# Side-chain replacements in a minibinder against a DinB superfamily protein

The target was a DinB superfamily protein from Aquisphaera.

Target sequence: MNSRRMTLRFDSMDDIIPEVERLRRGCRTVGTWSLAQICQHLAMVARRVVDMPATDTPDRSQWVPPEQKAEVFRSGRIPEGLPAPDALLPPKDVDLDAAVEALRSALAYFKASDGPKVPHRFFGYLTRDEWEQLQCIHCAHHLSFAIPDATSR

Starting binder sequence: MSREEELKSLIDELKNLLVSLKEAVKEAKDYAGFFRAGMLKWKAQRALEEIERDFPEEVDEEELKRLIEELEKIEEAGKKHFEEMKKR

Here is the predicted structure of the unmutated complex.
């Protein structure tokens, strides 16, 4: 039974770090990434979407039909196995304490920002509320591959 | 609706999802197509989990085994197709 946690969901970005702290006390991963790598990836994504400058010529080549966007936001699920861009792949050797702090800092940075000003790779232009919801969905997706040990629950 | 009718409905839903998933995998040509296939896979997996959770004593185990095996075959075909797309 090495399935990821399909029931993991965050209703607010404020719920993400508490779950990471629970996993930090003990977990096993069922995917290819360690908990540290998961946290580092999530941190890199949260910062990148804020930092990317607005553009007049967005790349629309990977935008999905509106009904696929709607299903993601309704279900809170994204497909497994879609490759991250190379720039967002976490390093192989990542210190867990540093990665958790990077994620905490990146989420705070996102919350303090008035961006993103770029379209999402798949969903196109999102409202601020949709971006916040998507951070919750994206974090739940990757953190679902970390299973807390019985004693850390 | 009776438990037998509920189980039959879930089994039929799963079968329909597997048909749709097989076509989606076959037709996928870009990331949007594989994104759609991934969403159908998730729905099929959820339907399976509901059957196992809610009807563990009622479900025909051989039928469930065949459906699980079909899902696994579609997933494997999808992985191969996706890898071939990335080489282009």

All structures and effects described here came from computation, and none was measured in the laboratory.

## Design 1: A to K at position 32, F to L at position 82

In the starting binder, A32 on helix 2 touched target V64, and F82 on helix 3 rested on target P83. Predicted affinity rose with the two replacements, making this the running best. K32 made a backbone hydrogen bond to target Q62, as did binder Y31, while binder L82 only grazed the surface. Better anchoring to the Q62 loop may explain the gain, though neither replacement was tested alone.

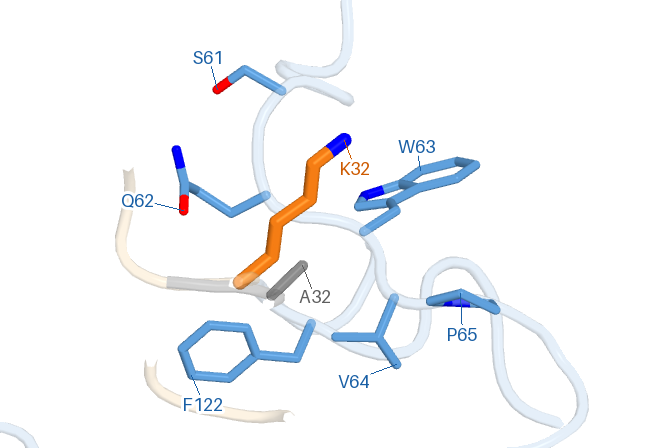
A to K at position 32 beside target Q62, W63 and V64, with the old side chain gray, the new one orange and target residues blue. Here and below, any dashes link polar atoms that lie close in one sampled model; the text counts only contacts that most of the models share.

## Design 2: G to L at position 38, K to W at position 86

Binder G38 lay just within reach of target P79, and K86 leaned on target P83. Computed binding went down sharply, and both replacements were dropped. The binder could not be placed reliably, so crowding by either larger side chain was only a possible explanation.

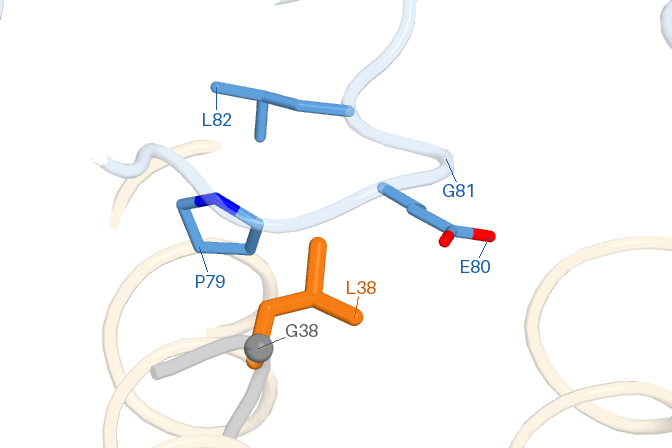
G to L at position 38, with target P79, E80, G81 and L82.

## Design 3: F to L at position 35, W to R at position 42

Binder F35 sat in a hydrophobic patch formed by target V64, V72, P79, L82, F122 and F123, while W42 touched target M6, S75 and R77. The pair was predicted to diminish binding greatly and was discarded. No dependable complex emerged. Leucine may have underfilled the patch, or arginine may have been repelled by target R77.

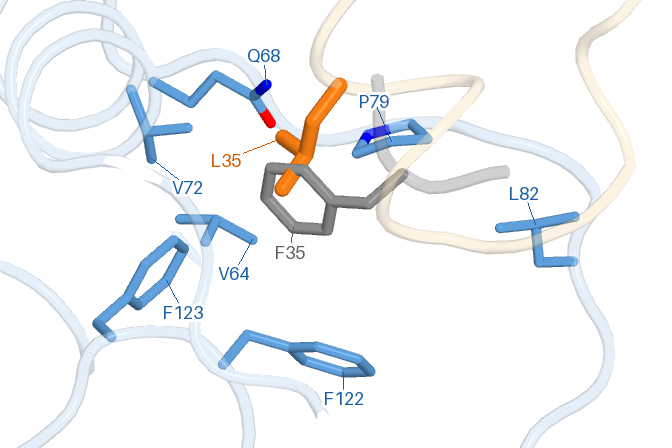
F to L at position 35, among target V64, V72, F122 and F123.

## Design 4: F to I at position 35, W to Q at position 42

The same binder residues were replaced, F35 in the hydrophobic patch and W42 beside target R77. Predicted affinity fell far below the running best, with no clear binding arrangement. Glutamine is uncharged, which made loss of the F35 ring a more plausible shared cause than repulsion.

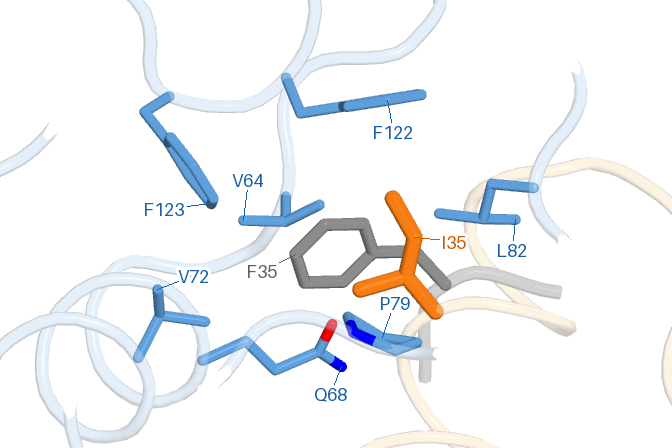
F to I at position 35, among target V72, P79, F122 and F123.

## Design 5: W to N at position 42

Binder W42, which lay against target M6, S75 and R77, was replaced alone. Computed binding went up greatly, and N42 entered the running best. It hydrogen-bonded to the backbone of target I78, while binder R46 came against target R77 and binder E49 formed a salt bridge with that arginine. A small polar side chain probably suited this loop's exposed backbone better than a bulky indole.

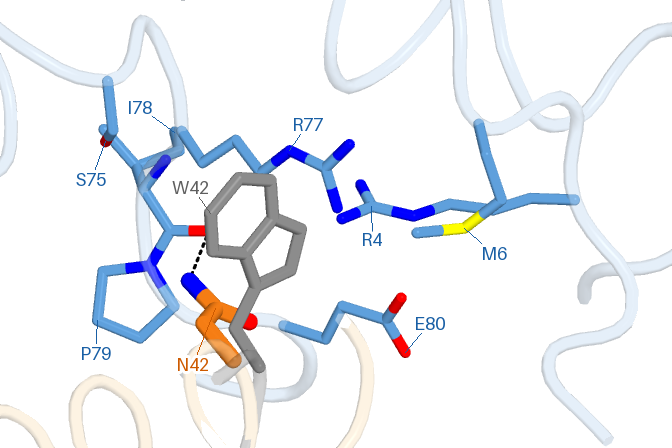
W to N at position 42, near target M6, S75, R77 and I78.

## Design 6: Q to M at position 45

Binder Q45 only brushed target E80. Predicted affinity held level with methionine, so glutamine stayed. M45 reached target M1, but contact with a possibly mobile chain end seemed to add little.

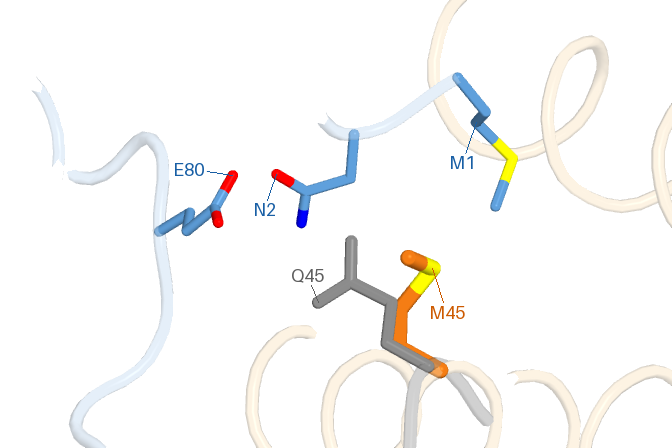
Q to M at position 45, with target M1, N2 and E80.

## Design 7: E to R at position 49

Binder E49 touched target M6 and paired with target R77. Reversing its charge left computed binding about the same, and E49 was retained. R49 sat near the like charge of R77, suggesting that the lost salt bridge had contributed little.

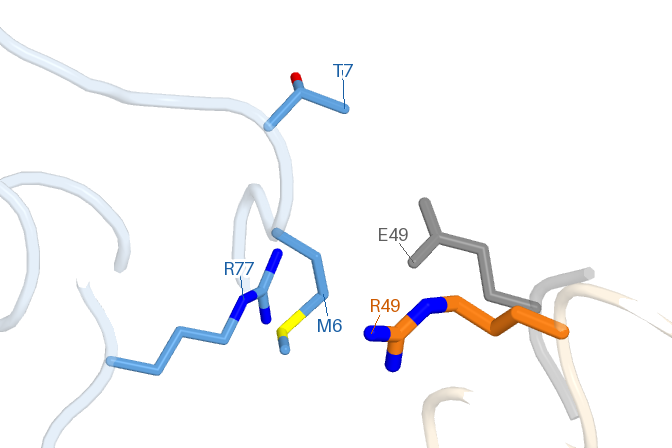
E to R at position 49, with target M6, T7 and R77.

## Design 8: F to M at position 35, R to A at position 46

Binder F35 occupied the hydrophobic patch, while R46 formed a salt bridge with target E71 and lay near target R74 and R77. Predicted affinity fell steeply, leaving the running best unchanged. The modelled placement was too uncertain to interpret. Flexible methionine may have substituted poorly for a flat ring, though losing R46 could also have mattered.

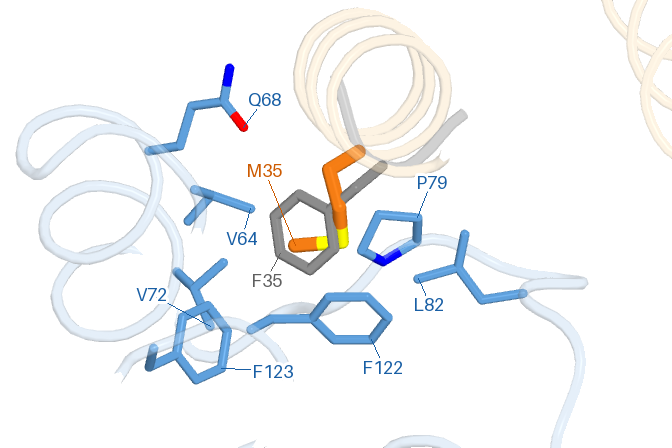
F to M at position 35, among target V64, V72, F122 and F123.

## Design 9: K to R at position 41

Binder K41 formed a salt bridge with target E80. The replacement made no appreciable difference to computed binding and was not kept. Arginine preserved the bridge, so either positive side chain appeared to serve.

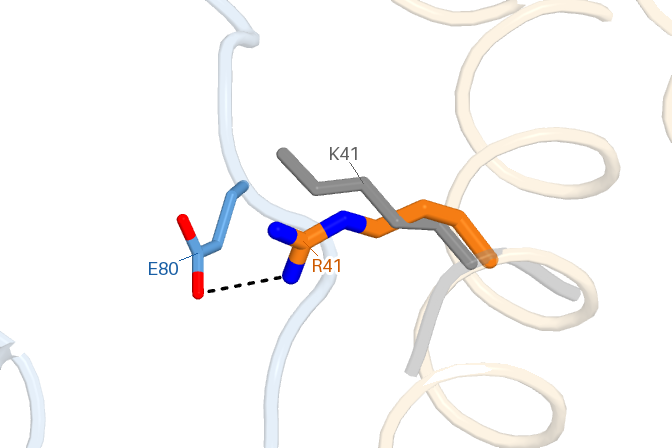
K to R at position 41, opposite target E80.

## Design 10: E to D at position 52, K to L at position 86

Binder E52 touched target M1, and K86 touched target P83. Predicted affinity was essentially unchanged, and the running best stood. D52 had no persistent partner and L86 merely skimmed P83, implying that both original contacts were dispensable.

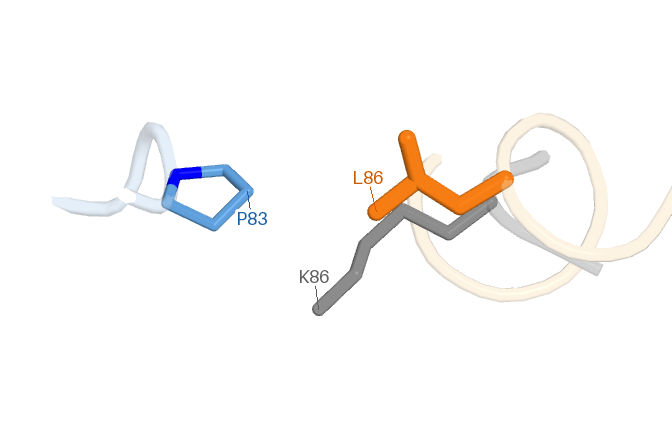
K to L at position 86, beside target P83.

## Design 11: R to G at position 36, M to V at position 39

Binder R36 made glancing contact with target Q68, while M39 lay against target E71, V72 and P79. Together the replacements were predicted to boost binding greatly, and both were carried forward. V39 settled against target Q68 and E71, and binder K32 gained a hydrogen bond to the backbone of target W63. Less bulk may have let helix 2 seat better, but the two effects could not be separated.

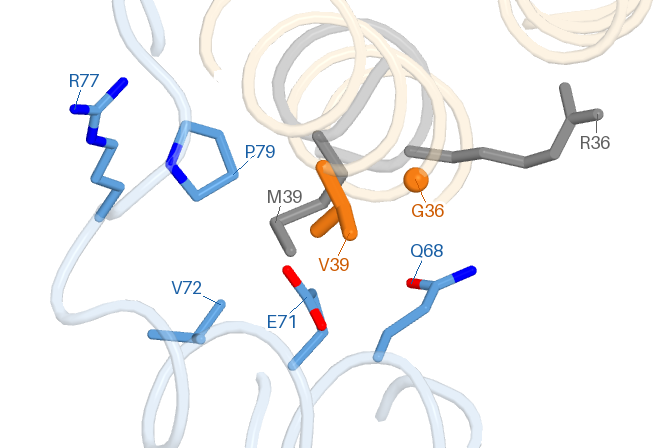
M to V at position 39 and R to G at position 36, with target Q68, E71 and V72.

## Design 12: F to N at position 35, V to L at position 39

Binder F35 filled the hydrophobic patch, and V39 met target Q68 and E71. Computed binding went down by a wide margin, so neither replacement survived. No trustworthy structure resulted. A polar amide probably suited the nonpolar patch badly, and leucine may have restored unwelcome bulk.

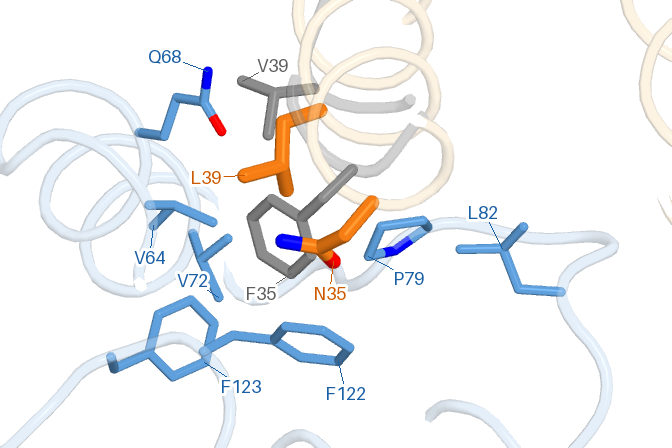
F to N at position 35 and V to L at position 39, with target Q68, V72 and F122.

## Design 13: K to L at position 43

Binder K43 rested against target E71. Predicted affinity neither rose nor fell noticeably, and lysine remained. Leucine touched the same glutamate, suggesting that a positive charge was unnecessary here.

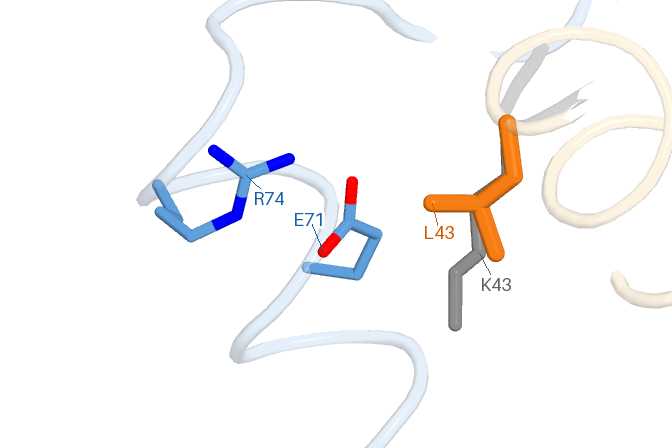
K to L at position 43, near target E71 and R74.

## Design 14: G to M at position 38, N to W at position 42

Binder G38 scarcely reached target P79, while N42 touched target R77 and hydrogen-bonded to the target's I78 backbone. The pair was predicted to diminish binding and was set aside. M38 pressed on P79 and W42 spread over target V72 and R77 to P79, but the I78 bond and the salt bridges to target E80 and R77 disappeared. The added bulk may have disturbed the fit along this loop, consistent with design 5.

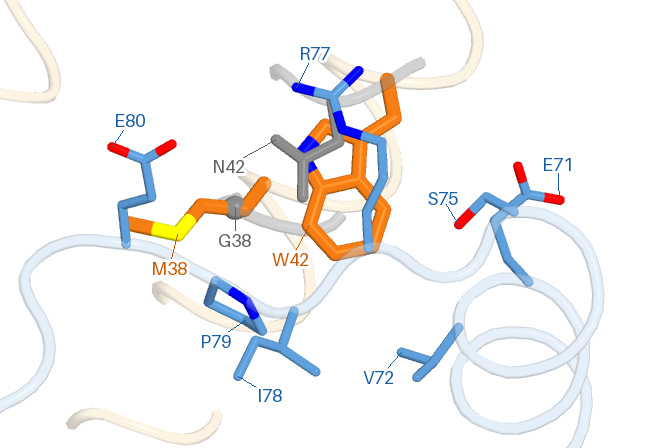
N to W at position 42 and G to M at position 38, along target R77, I78, P79 and E80.

## Design 15: R to M at position 46, E to S at position 49

Binder R46 sat near the like charge of target R77, with which binder E49 formed a salt bridge. Computed binding stayed about level, and the replacements were not adopted. M46 lay on target S75 and R77, while S49 made no lasting contact. Removing both a repulsion and an attraction may have evened out, or neither mattered much.

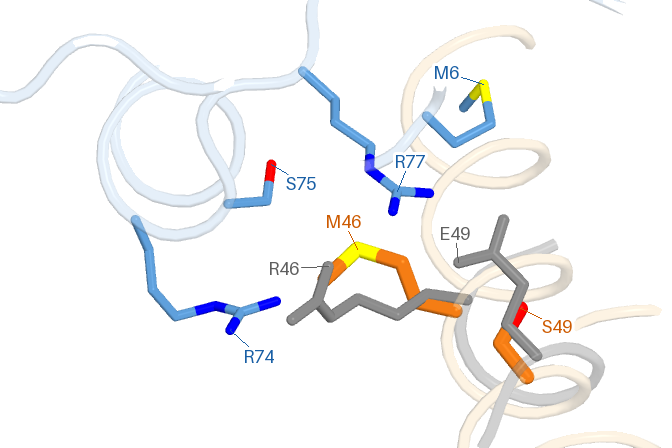
R to M at position 46 and E to S at position 49, with target S75 and R77.

## Design 16: Y to Q at position 31, G to K at position 38

Binder Y31 lay against target P83 and F122, and G38 was at the fringe of target P79. Predicted affinity fell, so the running best was kept. Q31 retained those contacts and hydrogen-bonded to target Q62 and R121, while K38 bonded to the backbone of target E80. Binder K32 lost its bond to target W63, and binder K41 its bridge to E80, which may have outweighed the gains.

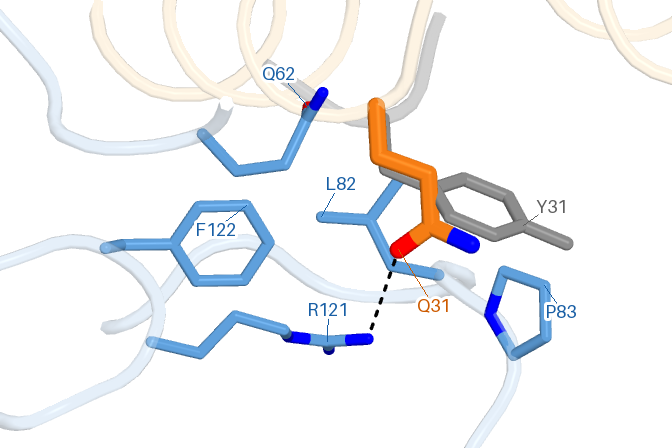
Y to Q at position 31, with target Q62, P83, R121 and F122.

## Design 17: Y to F at position 31, F to L at position 35

Binder Y31 touched target P83 and F122, next to F35 in the hydrophobic patch. Computed binding went down heavily, and the pair was rejected. F31 kept the tyrosine's contacts, but L35 fell short of target V72, and binder K32 lost its hold on target W63 and V64. Incomplete filling of the patch seemed the likelier cause, although it was not isolated.

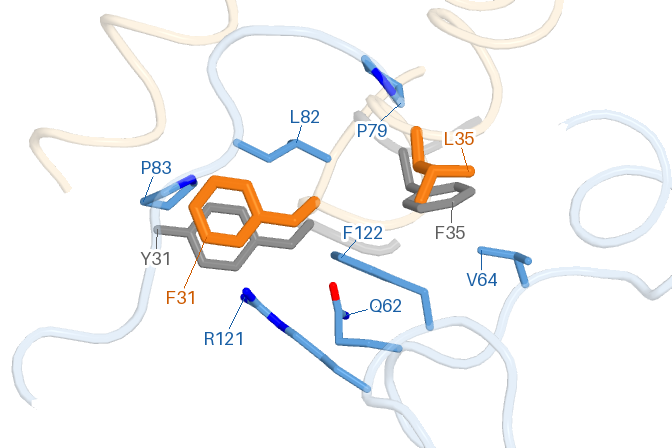
F to L at position 35 and Y to F at position 31, with target V64, P79, P83 and F122.

## The final design and what the predictions favored

Design 11 was the best overall, with predicted affinity far above the start and a confidently modelled interface. It carried K32, G36, V39, N42 and L82 as its replacements.

Final binder sequence: MSREEELKSLIDELKNLLVSLKEAVKEAKDYKGFFGAGVLKNKAQRALEEIERDFPEEVDEEELKRLIEELEKIEEAGKKHLEEMKKR

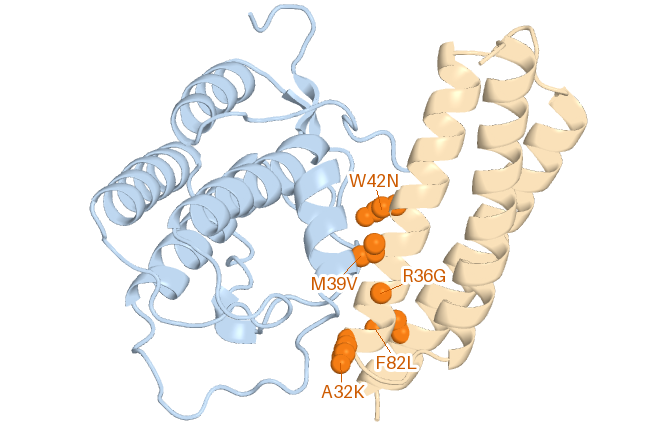
The whole final complex, with the target pale blue, the binder pale orange and side chains that differ from the start as orange spheres.

The predictions favored an interface carried by binder helix 2, with phenylalanine at position 35 against target V64, V72, P79, L82, F122 and F123. Every design lacking that ring fared far worse, although each also carried a second replacement. The clearest single preference was at binder position 42, for a small polar asparagine that bonded to the target's I78 backbone.

Paired replacements supported binder K32 along the target's Q62 to V64 loop, compact residues at positions 36 and 39, and retaining Y31 against target P83 and F122. Binder positions 41, 43, 45, 46, 49, 52 and 86 each tolerated a replacement without gain. The predictions argued against giving up F35, against tryptophan at position 42 and, less certainly, against enlarging G38, even where a larger side chain added contacts.